Q: Which surface does this nanobody cover on its target, the ADP-ribosyl-(dinitrogen reductase) hydrolase from Rhodanobacteraceae?

Target sequence: MIKFLPDCINKLLVDHQVSQKEVLECFANGEAIYLEDTDEEHRTDPPSWWFMAPTNRNRMLKVCFIRRDGDVVIKTAFEPSSGKHLELYRQRAGLPSCWPSEE

Starting nanobody: EVQLVESGGGLVQPGGSLTLSCAASGFTFSLNTMAWYRQAPGKKRELVAFIAISGRTRYMDSVKGRFTISRDNAKNSVYLQMNSLRAEDTAVYYCAASILFREEPSWGQGTLVTVSS

Here is the predicted structure of the unmutated complex.
Amino acid sequence: MIKFLPDCINKLLVDHQVSQKEVLECFANGEAIYLEDTDEEHRTDPPSWWFMAPTNRNRMLKVCFIRRDGDVVIKTAFEPSSGKHLELYRQRAGLPSCWPSEE
Amino acid sequence: EVQLVESGGGLVQPGGSLTLSCAASGFTFSLNTMAWYRQAPGKKRELVAFIAISGRTRYMDSVKGRFTISRDNAKNSVYLQMNSLRAEDTAVYYCAASILFREEPSWGQGTLVTVSS
Repeated sequence: MIKFLPDCINKLLVDHQVSQKEVLECFANGEAIYLEDTDEEHRTDPPSWWFMAPTNRNRMLKVCFIRRDGDVVIKTAFEPSSGKHLELYRQRAGLPSCWPSEE
Repeated sequence: EVQLVESGGGLVQPGGSLTLSCAASGFTFSLNTMAWYRQAPGKKRELVAFIAISGRTRYMDSVKGRFTISRDNAKNSVYLQMNSLRAEDTAVYYCAASILFREEPSWGQGTLVTVSS
């Protein structure tokens, strides 16, 4: 089950203008390649995972989550201000960096 | 255990058509994105098409308009309809499933498509 932490719901809406529905759309629309965050400065226990995918209205979001008690718990989600996040995701996911626009 | 079994490959003339099929088991098919990759001799494996949980699809530029990916969740199957085949489409085609908490897809054994006169 996908769950949202209490403080996460407020952060998503207030800080990022992202709804819970938009996050669920990203899980349904994406290539479903999830990357482990291995940066030692941000290393967590349990490990954090992330991916990028569009909402149904083609809003590209970065979604970060952890696994806890058999659930996927959302940590944050936001629309990156630059294309560098998407380029990094495509590179690490083994996708072409110039993959065509979604149709 | 995840199992992906491709079928439908063969020898076809340029301009011809083939339908590839992939039977999946060992995971909840309807909750996973499915894809087709291909690998030509001496080249890296490349993403050809994917179909998301939502039914959303994407294609590499060189196959767009010629190839169609589809899925049948009731049959745990994914398909690739290939039309207007060209010599450069010759490759081993792999069915792939993306599994949560893995950075790499799970792969089938592949099915060979040869486009030649």

A: It covers the target's stretch from A28 to E36, a patch around F65 and R67, and the tail from W99 onward. The binder's CDR1 lies against the middle of that stretch, CDR2 meets its beginning and the tail, and CDR3 reaches Y34 and the patch. Numbering is sequential along each chain and follows no antibody scheme. Every structure and outcome here is a computed view of the interface, with nothing measured in a lab.

Q: Binder E103 rests against target L35, hydrogen-bonds to the E36 backbone and forms a salt bridge with R92. What does E103→P do?

A: Computed binding is about the same, so the starting design stays. Proline has no lasting target contact. Binder F101 loses target W49, F65 and R67, while binder L100 gains I2, F27 and V72, so the rearranged contacts may offset the losses.

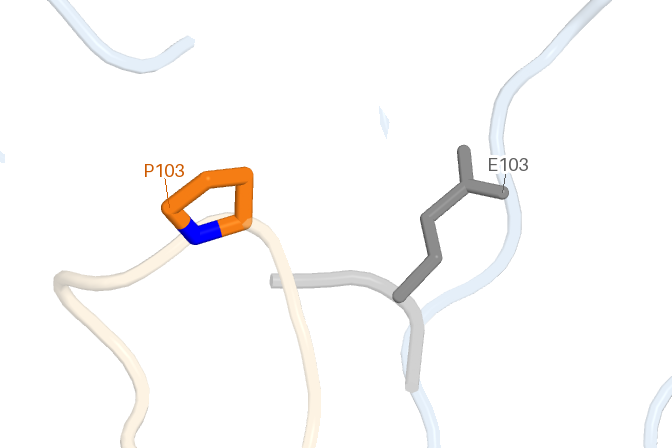
Binder E103→P, with the old side chain gray and the new one orange; target residues, blue in close-ups, are too distant to appear here. These views use one predicted model apiece and draw its polar contacts as dashes; the discussion ignores those that don't recur across predictions.

Q: Binder I53 touches target A28, and their backbones share a hydrogen bond. How does I53→L fare?

A: The variant is a poorer predicted binder and is set aside. It cannot be placed reliably on the target, so no contacts explain why moving the side chain's branch point matters here.

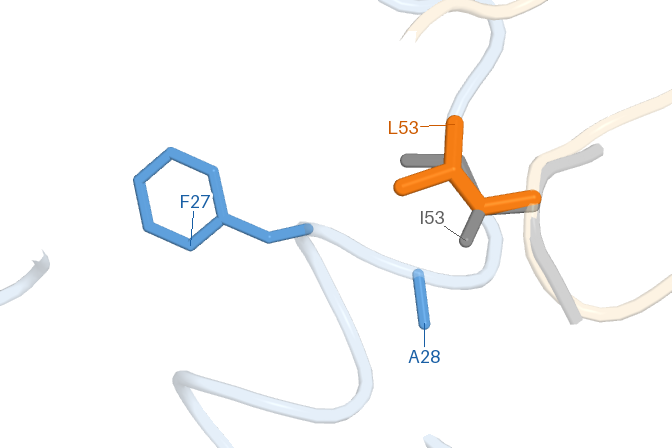
Binder I53→L beside target F27 and A28.

Q: Binder R58 lies against target W99 and hydrogen-bonds to the backbone of target P100. What about R58→D?

A: Computed binding goes down sharply, leaving no trustworthy pose. Aspartate probably lacks the reach to cover the tryptophan, and it brings negative charge toward an acidic tail.

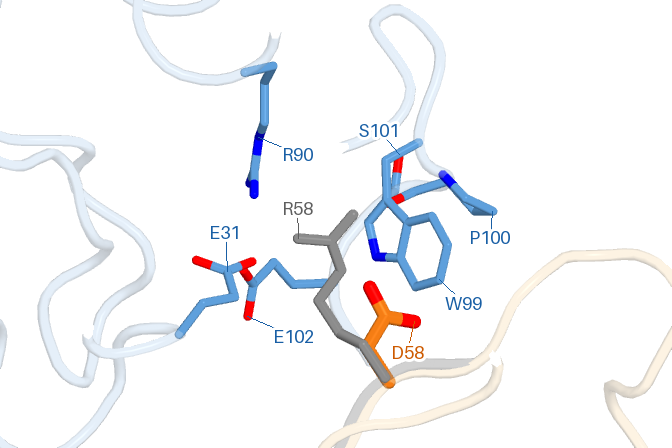
Binder R58→D laid onto the earlier pose, near target E31, W99, P100 and E102.

Q: And E103→Y, replacing the binder glutamate that meets target L35, E36 and R92?

A: The prediction is essentially level, and glutamate stays. Tyrosine settles against target W49. Binder F101 again loses W49, F65 and R67, while binder L100 gains F27, V72 and a backbone hydrogen bond to R67. The glutamate's contacts appear replaceable.

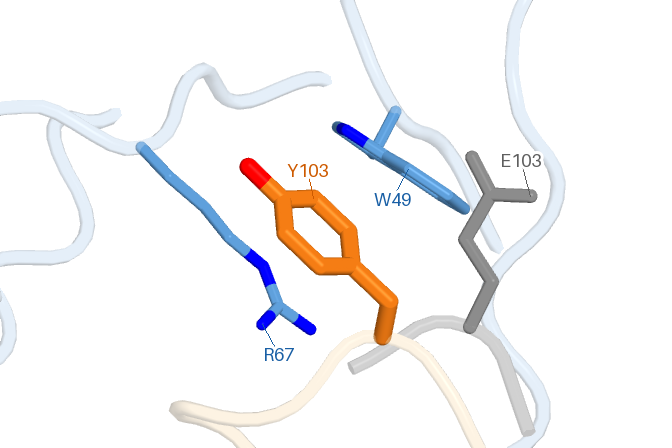
Binder E103→Y with target W49 and R67.

Q: Binder F50 leans on target E31. What happens with F50→K?

A: The swap is predicted to destabilize the complex greatly, and the binder's placement becomes uncertain. Lysine could in principle pair with glutamate, but the broad aromatic face probably supplies packing that a flexible, charged chain cannot.

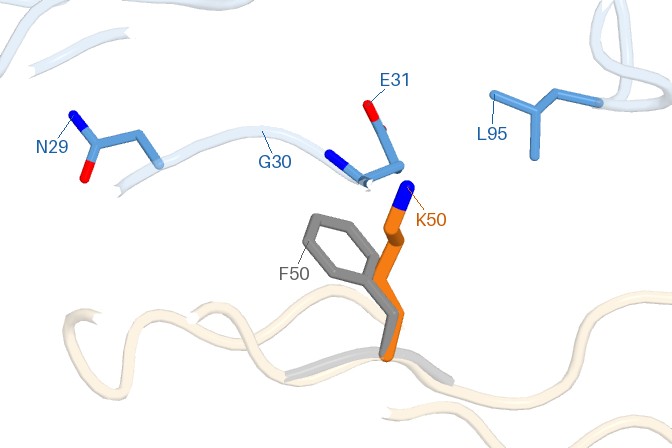
Binder F50→K laid onto the earlier pose, with target N29, G30, E31 and L95.

Q: What does R58→I do at the binder's contact with target W99 and P100?

A: It comes out far behind in the prediction, without a dependable pose. Hydrophobic character alone seems insufficient beside W99; arginine's length, charge or flat guanidinium group may be needed.

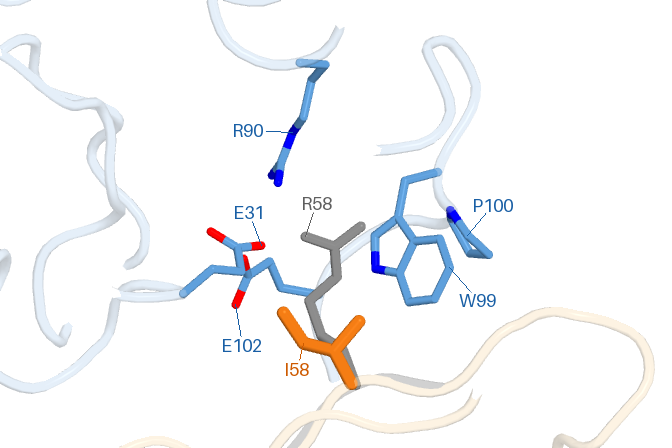
Binder R58→I laid onto the earlier pose, near target E31, W99, P100 and E102.

Q: Binder Y59 only grazes target W99. How does Y59→R compare?

A: This variant is a better predicted binder and becomes the best design so far. Arginine also just brushes W99, so direct contacts do not explain the gain. Longer-range attraction to the target's acidic tail is one possibility.

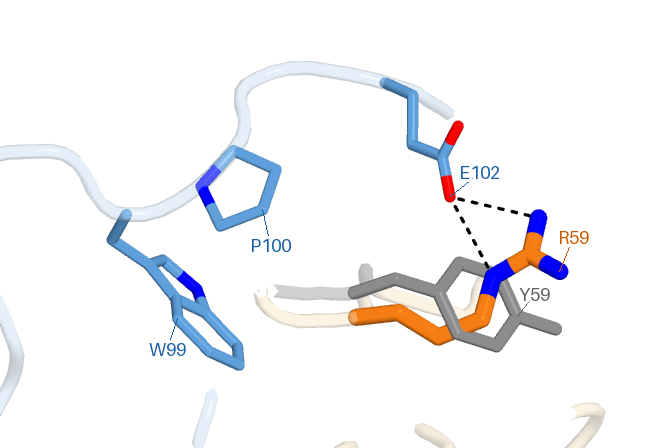
Binder Y59→R with target W99, P100 and E102.

Q: In that design, binder L100 nestles against target Y34, F65 and V72. What follows from L100→P?

A: The swap is computed to be strongly unfavorable, and leucine stays. No reliable pose emerges. Proline restricts the backbone, perhaps in a way that CDR3 cannot accommodate with its present sequence.

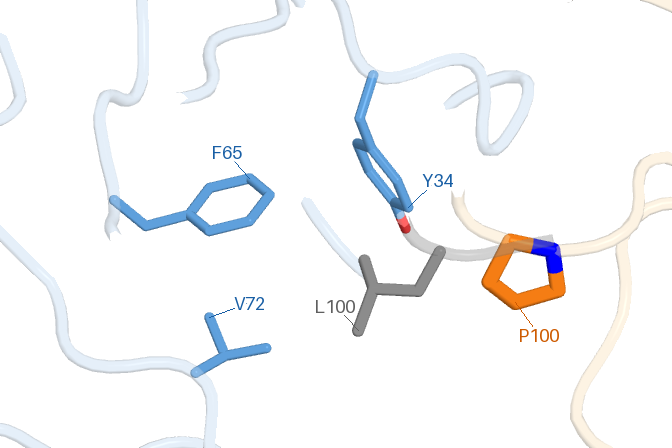
Binder L100→P with target Y34, F65 and V72.

Q: Binder T57 makes only glancing contact with target E103. What about T57→E?

A: Computed binding goes down, so the swap is dropped. Glutamate finds no steady partner, although binder D61 and K64 now touch target P100. Repulsion from the acidic tail is a plausible cause.

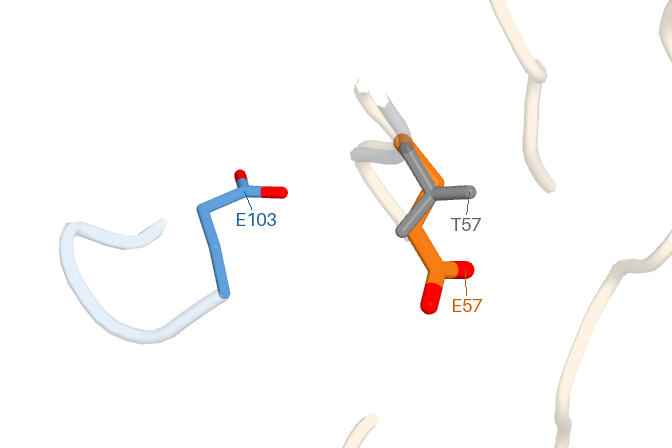
Binder T57→E near target E103.

Q: How does L100→I fare where the binder meets target Y34, F65 and V72?

A: It comes out about even in the prediction and is not adopted. Isoleucine keeps Y34 and F65 but loses V72, apparently covering enough of this hydrophobic patch to stand in for leucine.

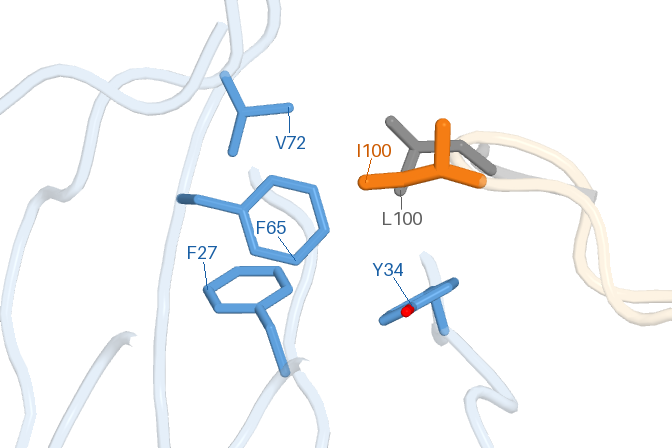
Binder L100→I with target F27, Y34, F65 and V72.

Q: Binder I99 has no persistent contact with the target. What does I99→L do?

A: Predicted binding hardly moves, and isoleucine stays. Leucine likewise finds no partner, though binder R58 gains packing against target P100. Exchanging similar hydrophobic side chains probably changes little here.

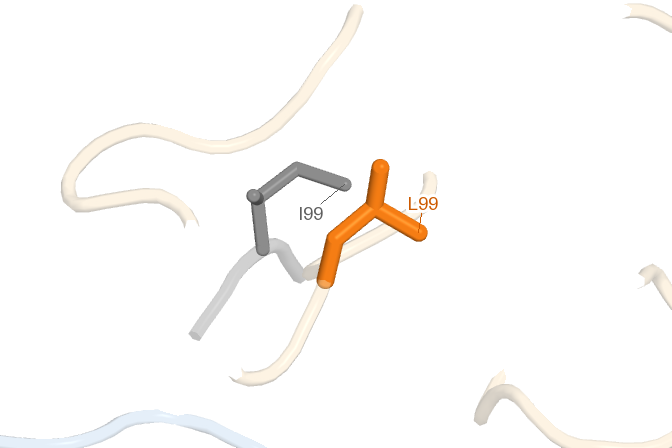
Binder I99→L, with no target residue near enough to draw.

Q: And I99→T, at that same unengaged binder position?

A: Computed binding goes up greatly, making Y59→R/I99→T the best design so far. Threonine only skims target Y34, but contacts shift elsewhere. Binder L100 gains target I2 and a backbone hydrogen bond to R67, and binder R56 bonds to the T55 backbone. Meanwhile binder T33 loses its bond to target G30, and binder S98 and F101 lose packing against A32 and F65, respectively. The benefit looks indirect: a smaller, polar residue may let CDR3 settle differently.

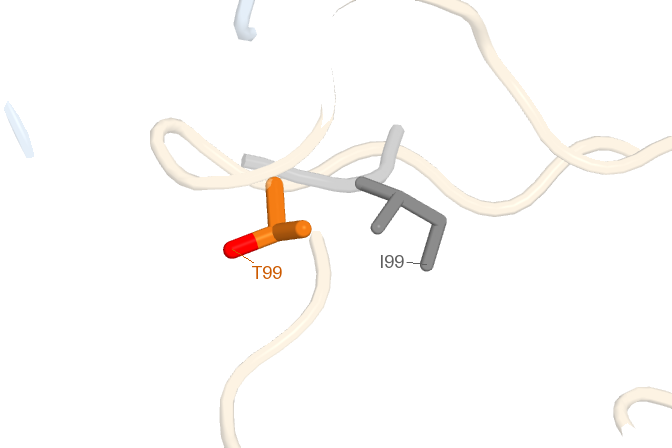
Binder I99→T, with the old binder laid onto the new pose and no target residue close enough to show.

Q: Binder R58 still rests on target W99. What comes of R58→Y?

A: The variant is a much poorer predicted binder, with no credible placement. An aromatic ring substitutes no more successfully than aspartate or isoleucine, suggesting that this site favors a long, positive side chain.

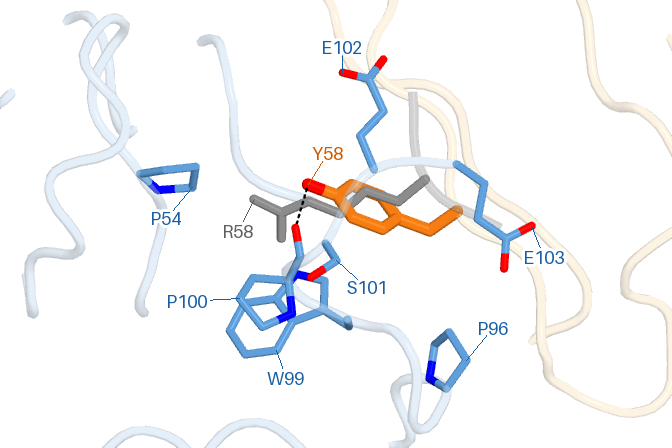
Binder R58→Y with target residues including P54, W99, P100 and E102.

Q: Binder I53 retains its packing and backbone bond with target A28. What does I53→L do in this background?

A: This time it is computed to be neutral, and isoleucine stays. Leucine preserves those contacts, and binder E103 gains target W49. A backbone bond can survive either side chain, so the earlier penalty seems to depend on the surrounding sequence.

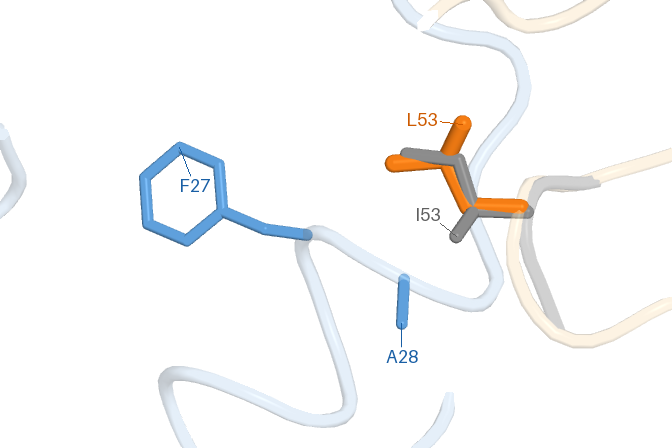
Binder I53→L alongside target F27 and A28.

Q: Binder R59 now forms a salt bridge with target E103. How about R59→K?

A: Computed binding holds roughly steady, so arginine remains. Lysine lacks the bridge and only brushes target W99. Positive charge in this area may matter more than that particular pairing.

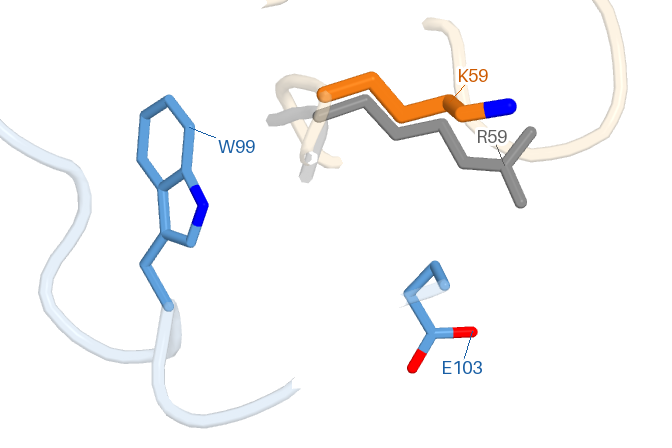
Binder R59→K with target W99 and E103.

Q: Binder L100 now touches target I2, F27, Y34, F65 and V72, and its backbone bonds to R67. What does L100→P do here?

A: It comes out ahead in the prediction and joins the best design so far. Proline gives up I2 and F65 but keeps F27, Y34, V72 and the R67 bond. Binder F101 gains target D71, binder R102 makes a backbone hydrogen bond to R67, and binder E103 meets W49.

The only difference from the earlier, strongly unfavorable proline variant is the neighboring I99→T. Threonine may allow a loop shape that proline then holds in place.

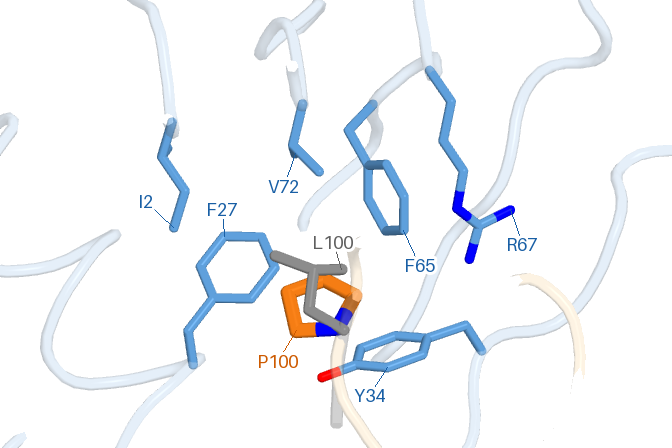
Binder L100→P among target I2, F27, Y34, F65, R67 and V72.

Q: Binder R56 lies against target N29, hydrogen-bonds to N58 and the backbones of T55 and N56, and pairs with E102. What about R56→L?

A: Predicted stability is little changed, and arginine is kept. Leucine retains only N29, but binder R59 picks up a salt bridge with target E102, and binder M60 reaches P96 and W99. These gains may compensate for the lost polar network.

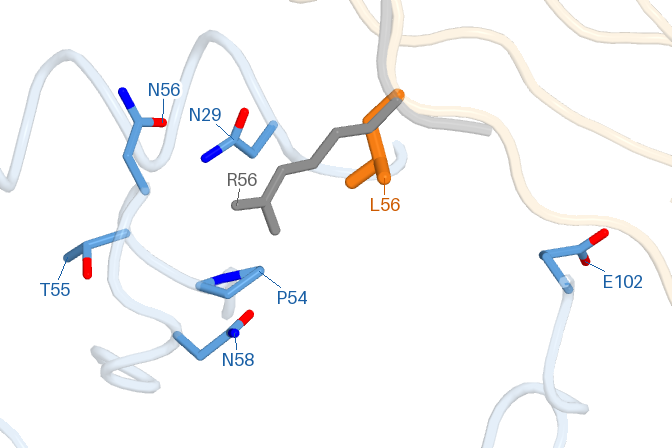
Binder R56→L with target N29, P54, T55, N56, N58 and E102.

Q: Binder A52 sits against target N29. How does A52→F fare?

A: It is predicted to destabilize the complex, so alanine stays. The ring touches target N29, G30 and E31. Binder T33 regains its G30 bond, F50 gains target L95, and R58 pairs with target E102. However, binder F50 loses G30, and binder R56 loses N29 and its T55 bond. The added bulk probably displaces neighbors that already fit well.

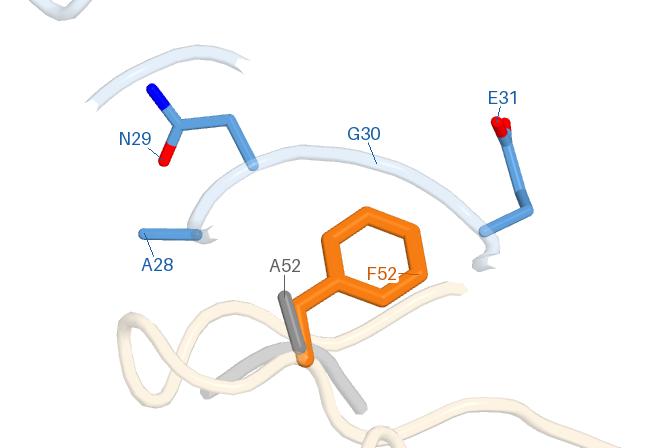
Binder A52→F against target A28, N29, G30 and E31.

Q: Which design is best overall?

A: The one carrying Y59→R/I99→T/L100→P. It is a far better predicted binder than the start, and its interface is modelled with confidence.

Final nanobody: EVQLVESGGGLVQPGGSLTLSCAASGFTFSLNTMAWYRQAPGKKRELVAFIAISGRTRRMDSVKGRFTISRDNAKNSVYLQMNSLRAEDTAVYYCAASTPFREEPSWGQGTLVTVSS

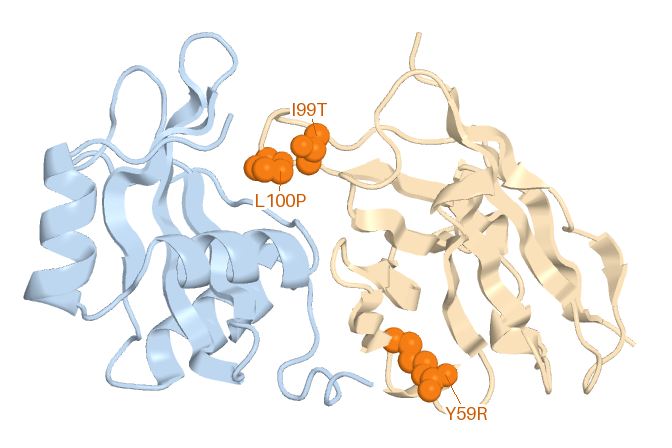
The whole final complex, with the target pale blue, the binder pale orange and the side chains changed from the start as orange spheres.

Q: What does this target want from a binder?

A: In CDR2, the predictions favor arginine at 58 against target W99 and E102, phenylalanine at 50 over target G30, E31 and W99, and a small residue at 52 beside target N29. Binder I53 and S54 hold target A28 through backbone hydrogen bonds. Position 59, near the acidic tail, suits arginine or lysine.

In CDR3, they favor small, polar threonine at 99 together with proline at 100, which lies against target F27, Y34 and V72 while the loop's backbone bonds to R67. Binder positions 56 and 103 appear more tolerant than their salt bridges would suggest.

The predictions argue against acidic residues at binder positions 57 and 58, isoleucine or tyrosine at 58, lysine at 50, a bulky ring at 52, and proline at 100 while 99 is still isoleucine.